# Designing an antibody Fv against a UspA domain-containing protein

The target is a UspA domain-containing protein, of the universal stress protein family. Its site spans strands, an acidic loop and helices bearing both glutamates and small hydrophobic side chains.

Target sequence: MHYFAGTASVHTTAAICDYLDERATATDTVTVVAVTPPGDPTARRDAQEALNVAPVRLATVGEINTELREDDGEPAEVLLETAAAADVDELVIASVDGISNESAAVGSTAHAVLEAATLPVVVVPGPEL

Starting Fv: VH: QVQLVQSGAEVKKPGASVKVSCKASGYIGLFEPIHWVRQAPGQGLEWMGRILLKGRSTKYAPRLQDRVTMTRDTSTSTVYMELSSLRSEDTAVYYCARGLGFESKSYWGQGTTVTVSS VL: DVVMTQSPLSLPVTLGQPASISCKSSQSLLNPFGKYLLHWFQQRPGQSPRRLIYKASKRDSGVPDRFSGSGSGTDFTLKISRVEAEDVGVYYCMQSLRLPLTFGQGTRLEIK

Here is the predicted structure of the unmutated complex.
Amino acid sequence: MHYFAGTASVHTTAAICDYLDERATATDTVTVVAVTPPGDPTARRDAQEALNVAPVRLATVGEINTELREDDGEPAEVLLETAAAADVDELVIASVDGISNESAAVGSTAHAVLEAATLPVVVVPGPEL
Amino acid sequence: QVQLVQSGAEVKKPGASVKVSCKASGYIGLFEPIHWVRQAPGQGLEWMGRILLKGRSTKYAPRLQDRVTMTRDTSTSTVYMELSSLRSEDTAVYYCARGLGFESKSYWGQGTTVTVSS
Amino acid sequence: DVVMTQSPLSLPVTLGQPASISCKSSQSLLNPFGKYLLHWFQQRPGQSPRRLIYKASKRDSGVPDRFSGSGSGTDFTLKISRVEAEDVGVYYCMQSLRLPLTFGQGTRLEIK
């Protein structure tokens, strides 16, 4: 299978990896994507740090890919378009971006993905404080 | 800065094949499609297909799918378009392009002229 | 296939005057995110195409603000508020909602 995951933080990537470590095997491919605004060096650095978690945590998976997308489109739109172009089997996202707060519900990116997706989506719980 | 640099002009006879390269320089996404678009002399633009630098997904225009093959070399950030069984109607400028659709960044190669003549 | 129809196909314009190009699609170009996947390209004589407008109304970086796009559903318009000499060329609309990607026939803009 080819699993596709969207992340914005190290904590979100770790949560996604906890899910995938139990499911993905040496015959599977995992691709982790982060979407950042163009021309934002801090966001770019944070996204790259988030992406770097996946190869470390999922070293036994057959193929690991990471990709940083600089785009000023909505993260959900970019993620779904990228997943569709790659013909992936399953999309994995966190329920919230980064660390959740007391008012947190399903985050705007997760909500938008669930409304627009045409492929199986898994939503993992966001990390706790 | 991203640039798409294509191979040089080609002159071919009917029934031959042509293979055009498109090398990306600068940062590019491995899962962002690179498209091929052609333009016959005095004519409009025709989408031929798309390929990713990495992954298995390739899509071709139905009109061309029996004659077009797109391949890639991820290590050199290069994609290729091969068109077989050439006809005079295949005389065109062939472009590779990135970000044709919804993406906020868009880039086109310089174009490659392919002339098919007996 | 989604058919894209442009009008006019030839557009002579006086320098400094506005220009307007229509593009109609055979089906709605609305995606699930409420965006219209209709894009405008310019091809100057002897050059590669370049994108001017994406998602119906968003201007690409480096495109002058005299270019604007509008429309919804199946009907879209590219406007140039004041035509300049460098605007000579052929303008194409394109949809990216469904494969194959399809272009309009082109509109040739010329200075009178």

HC and LC mark the binder's heavy and light chains, each numbered sequentially rather than by an antibody scheme. All structures and binding outcomes here are computed, not measured. Each round modifies the baseline, the best design so far.

## Round 1

Q: Will HC Phe31Gly + HC Ser104Met + LC Tyr54Trp let the binder engage the target more strongly?

A: No, far less strongly, the prediction says, so the baseline stays. In the baseline, HC Phe31 lies against target Thr31, Asn65 and Glu67, while the HC Ser104 backbone and LC Tyr54 hydrogen-bond to target Asp71 and Asp72, respectively. The variant cannot be placed reliably. Losing the phenyl ring is a plausible cause, but the changes are not separated.

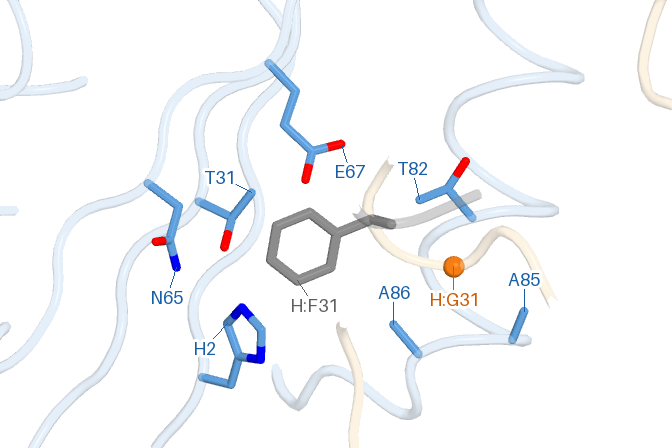
HC Phe31Gly near target Thr31, Asn65 and Glu67, with the old side chain gray, the new residue orange and target residues blue. Throughout, dashed lines are the polar contacts of just the one model drawn; the text follows the consensus of the predictions, so the two can differ.

## Round 2

Q: Is HC Arg50Lys + HC Phe102Asn + HC Glu103Asp predicted to strengthen or weaken binding?

A: Predicted to weaken it greatly, and the changes are dropped. HC Phe102 covers target Glu77, Val78 and Glu81, whereas asparagine only grazes the surface. HC Lys50 retains little of arginine's contact with target Ala85, and HC Asp103 sits near target Asp71, Glu77 and Glu81. Lost packing and charge repulsion may both contribute.

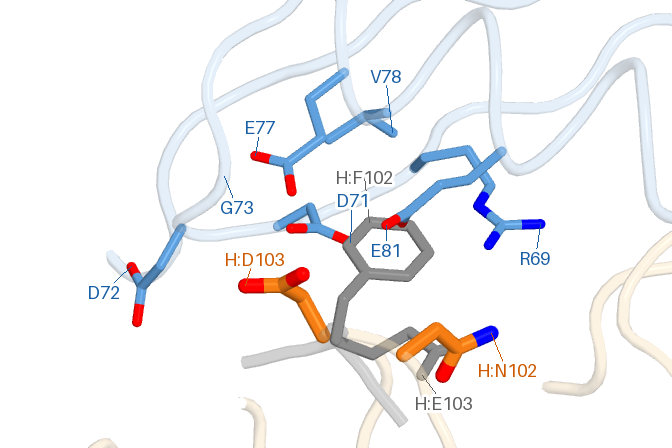
HC Phe102Asn + HC Glu103Asp with target Asp71, Glu77, Val78 and Glu81.

## Round 3

Q: Is HC Gly29Leu harmful or helpful?

A: Helpful, by prediction, and it enters the baseline. Glycine in this CDR-H1 position hardly reaches target Glu67, but leucine rests against both Glu67 and Arg69. HC Tyr27 also gains a hydrogen bond to the target Glu70 backbone. Long charged side chains have nonpolar stems, which probably suit leucine.

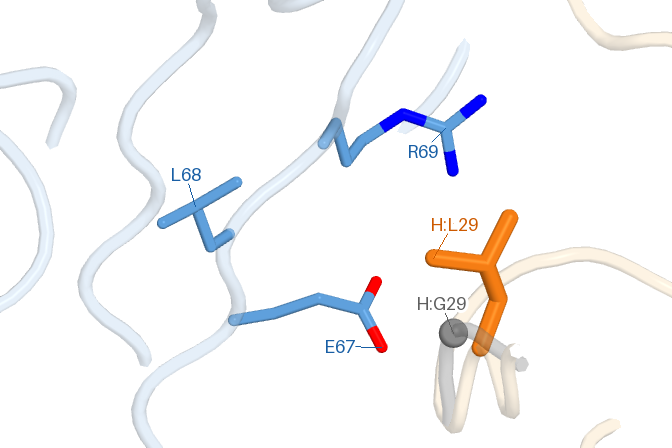
HC Gly29Leu beside target Glu67, Leu68 and Arg69.

## Round 4

Q: Would HC Leu52Glu + LC Leu37Arg + LC Lys58Asn help or hurt the interaction?

A: Hurt, badly, as modelled, so the baseline holds. HC Leu52 contacts target Ala86; glutamate instead hydrogen-bonds to that backbone and meets target Ala85. LC Arg37 forms salt bridges with target Glu77 and Glu81 where leucine has no lasting contact, and LC position 58 stays uninvolved. However, losses include the salt bridge from HC Glu32 to target Arg69. These, or the cost of putting a charge against alanines, may outweigh the new bonds.

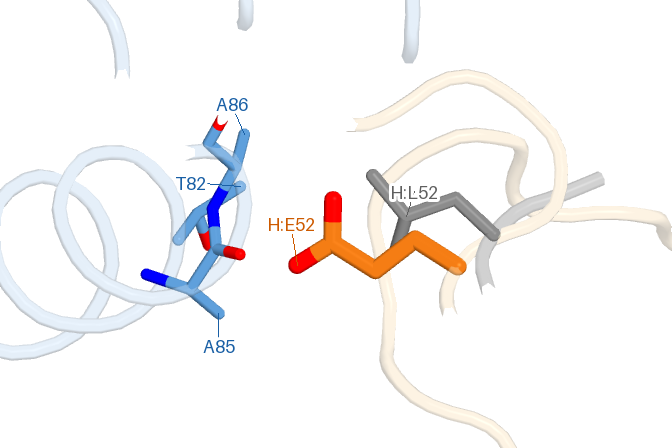
HC Leu52Glu near target Thr82, Ala85 and Ala86.

## Round 5

Q: Could HC Arg56Asn weaken the interaction?

A: Unlikely; predicted binding stays similar, and the change is not kept. Neither residue in this CDR-H2 position consistently reaches the target. HC Arg50 gains a hydrogen bond to the target Ala85 backbone, without evident benefit.

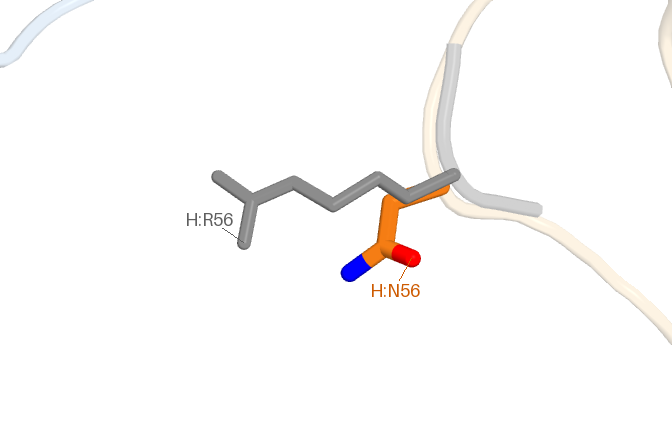
HC Arg56Asn, with no target residue near enough to draw.

## Round 6

Q: Is the LC Pro32Ile version a better binder than the baseline?

A: No, it is predicted to be poorer, so proline stays. Both residues touch target Ala116, but HC Arg50 loses contact with target Ala85, and HC Ser57 with target Asp87. Proline's rigidity may shape CDR-L1 in a way that helps seat the whole Fv.

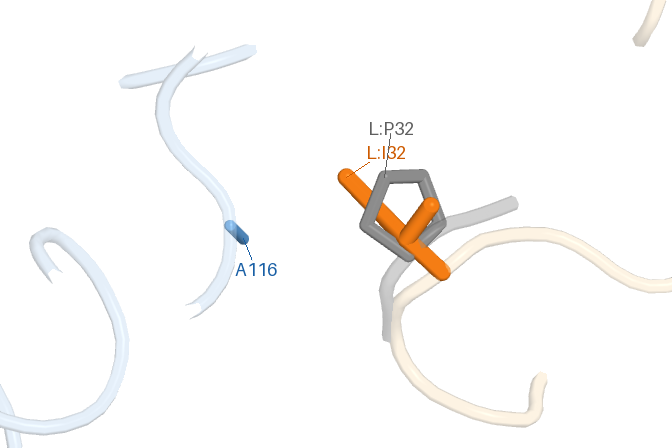
LC Pro32Ile beside target Ala116.

## Round 7

Q: Will HC Arg56Asn + HC Ser57Gly + HC Ser104Asp make the binder engage more strongly?

A: Yes, more strongly in the prediction, and all three join the baseline. HC Ser57 gives up hydrogen bonds to target Ala85 and Asp87, HC position 104 loses its backbone bond to target Asp71, and the new residues only skim the surface. Meanwhile, HC Phe31 gains contact with target His2, and HC Leu52 with target Ala85. Glycine may let these hydrophobic residues settle closer, though it is never tested alone.

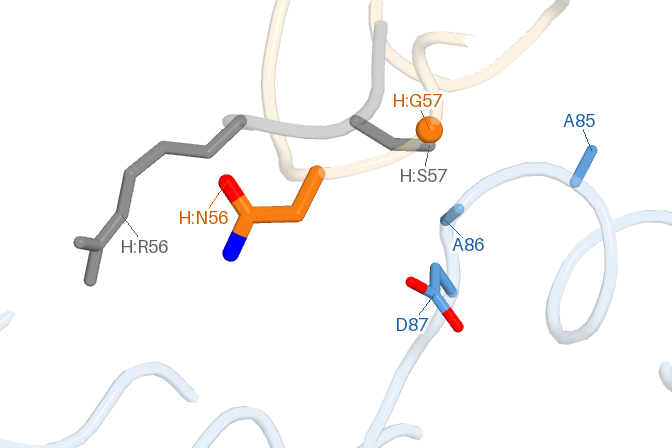
HC Arg56Asn + HC Ser57Gly with target Ala85, Ala86 and Asp87.

## Round 8

Q: Is HC Leu52Val + HC Lys54Asp + LC Tyr54Arg expected to strengthen or weaken binding?

A: Expected to weaken it severely, leaving the baseline unchanged. No dependable model of the complex emerges. In the baseline, HC Leu52 covers target Ala85 and Ala86, HC Lys54 bonds with target Glu63 and Asn65, and LC Tyr54 with target Asp72. Aspartate could turn the Glu63 salt bridge into repulsion, although its share of the loss is unknown.

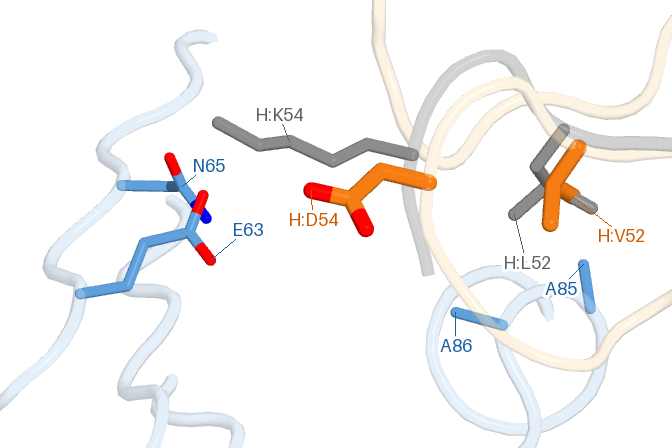
HC Leu52Val + HC Lys54Asp with target Glu63, Asn65, Ala85 and Ala86.

## Round 9

Q: Is HC Leu52Ser + HC Lys54Leu + HC Thr58Ile harmful or helpful?

A: Very harmful, the prediction suggests, and none is kept. The binder's placement is again uncertain. Serine offers the target alanines little nonpolar surface, and leucine cannot replace lysine's salt bridge to target Glu63. HC Thr58 has no regular target contact, so the other two changes are the likelier causes.

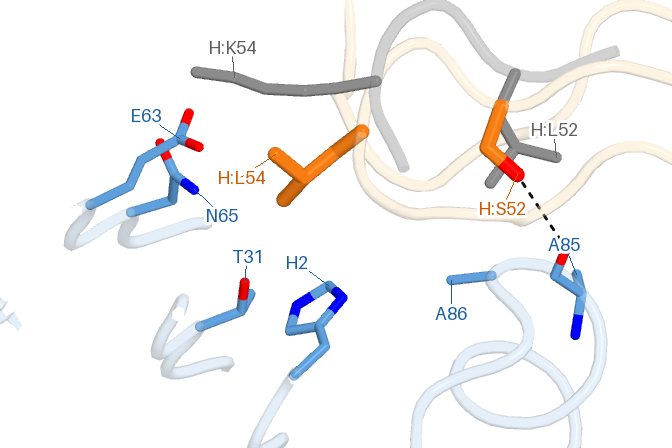
HC Leu52Ser + HC Lys54Leu near target Glu63, Asn65, Ala85 and Ala86.

## Round 10

Q: Would HC Leu52Val alone help or hurt?

A: Hurt, as computed, so leucine remains. Leucine spans target Ala85 and Ala86, while valine, apparently too short, reaches only Ala85. A new backbone hydrogen bond between HC Asn56 and target Ala86 does not compensate. The loss is smaller than in round 8, suggesting that the accompanying changes there add harm.

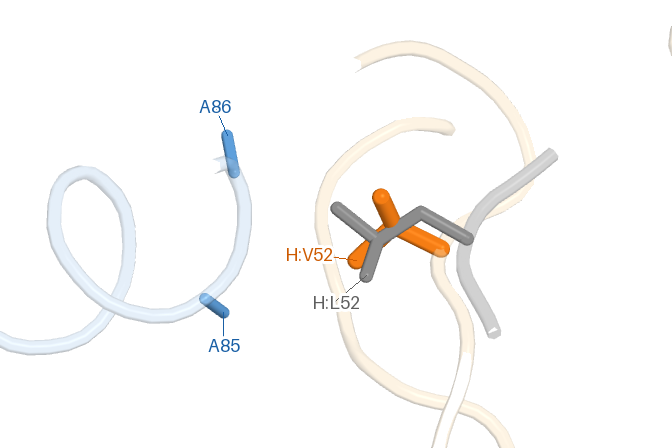
HC Leu52Val beside target Ala85 and Ala86.

## Round 11

Q: Could HC Asp104Ser weaken the interaction?

A: Unlikely; modelled binding stays similar, and the baseline keeps aspartate. Aspartate only brushes target Glu70 and Asp71, whereas serine restores the backbone bond to Asp71. HC Glu103 gains contact with target Val78, but LC Asn31 loses its hydrogen bond to target Glu77. This reversal suggests that round 7's gain comes from its CDR-H2 changes.

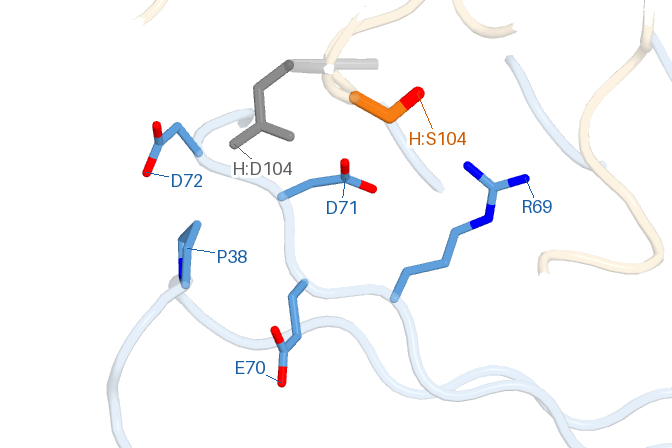
HC Asp104Ser near target Arg69, Glu70, Asp71 and Asp72.

## Round 12

Q: Does LC Leu101Tyr make a better binder than the baseline?

A: Yes, it is predicted to bind better and becomes the baseline. Neither residue in this CDR-L3 position steadily contacts the target. Yet HC Phe31 gains a backbone hydrogen bond to target Arg69, and HC Asp104 settles against target Asp71 and bonds to the target Asp72 backbone. The effect seems indirect, perhaps through tyrosine supporting the heavy-chain loops.

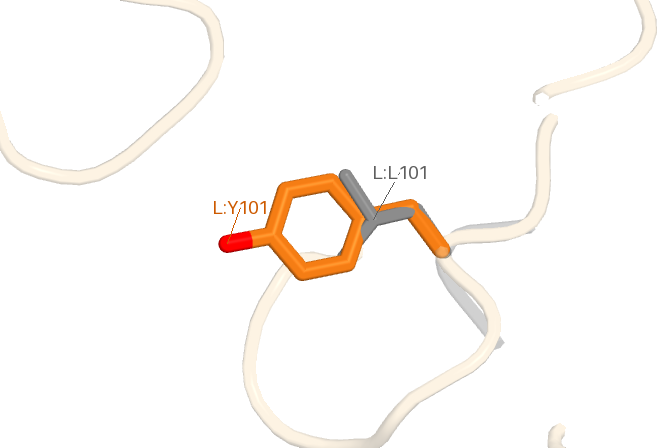
LC Leu101Tyr, with no target residue within drawing range.

## Round 13

Q: Will LC Phe33Tyr let the binder engage more strongly?

A: No, less strongly by prediction, so phenylalanine stays. Its ring contacts target Ala76, Glu77, Leu80 and Ala116, while tyrosine keeps only Glu77 and Ala116. The hydroxyl probably fits this largely nonpolar patch poorly. Heavy-chain backbone bonds to target Arg69 and Asp71 also disappear, although LC Lys55 gains a salt bridge to target Glu81.

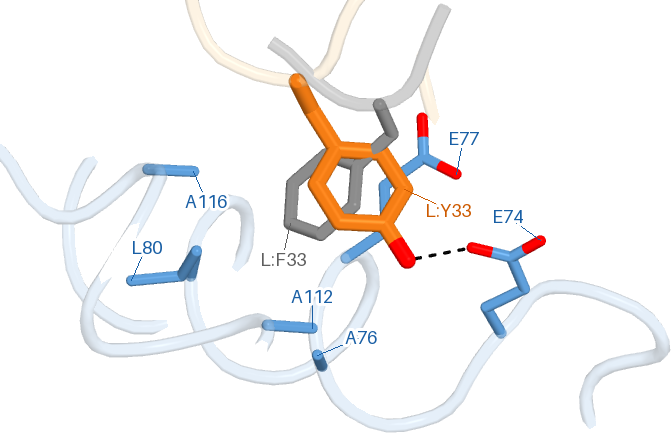
LC Phe33Tyr with target Ala76, Glu77, Leu80 and Ala116.

## Round 14

Q: With LC Tyr101 present, is HC Asp104Ser predicted to strengthen or weaken binding?

A: Neither; predicted binding is about the same, and the baseline stands. Serine keeps the backbone bond to target Asp71. It loses aspartate's packing against target Asp71 and Asp72 and its bond to the latter's backbone, but also removes a negative charge beside both. These effects may cancel.

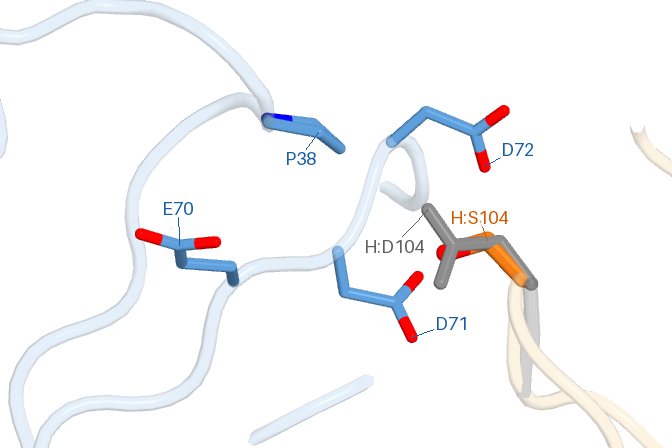
HC Asp104Ser near target Pro38, Glu70, Asp71 and Asp72.

## The resulting design

The best design carries HC Gly29Leu + HC Arg56Asn + HC Ser57Gly + HC Ser104Asp + LC Leu101Tyr. It is predicted to bind far better than the start, with a confidently modelled interface.

Final Fv: VH: QVQLVQSGAEVKKPGASVKVSCKASGYILLFEPIHWVRQAPGQGLEWMGRILLKGNGTKYAPRLQDRVTMTRDTSTSTVYMELSSLRSEDTAVYYCARGLGFEDKSYWGQGTTVTVSS VL: DVVMTQSPLSLPVTLGQPASISCKSSQSLLNPFGKYLLHWFQQRPGQSPRRLIYKASKRDSGVPDRFSGSGSGTDFTLKISRVEAEDVGVYYCMQSLRLPYTFGQGTRLEIK

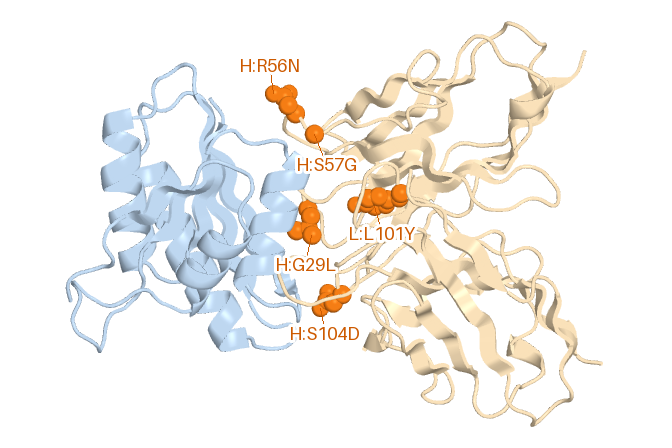
The final complex, with the target pale blue, the binder pale orange and side chains that differ from the start as orange spheres.

## What this target wants

Along the target's strands, the predictions favor hydrophobic bulk: HC Leu29 against target Glu67 and Arg69, and probably the ring of HC Phe31. The best design also retains complementary charges, pairing HC Glu32 with target Arg69, HC Lys54 with target Glu63 and LC Lys55 with target Glu77, though none is tested alone.

On the helices, they favor well-fitted nonpolar side chains: HC Leu52 across target Ala85 and Ala86, LC Pro32 and LC Phe33 around target Ala116, and probably HC Phe102 over target Val78. They also favor LC Tyr101 behind the interface and the HC Asn56 and Gly57 pair, while HC position 104 accepts serine or aspartate.

The predictions argue against shortening HC Leu52, swapping LC Pro32 for isoleucine or adding a hydroxyl to LC Phe33. Combinations that strip away interface rings or replace HC Lys54 also fare poorly, as do designs that gain salt bridges at the expense of existing contacts.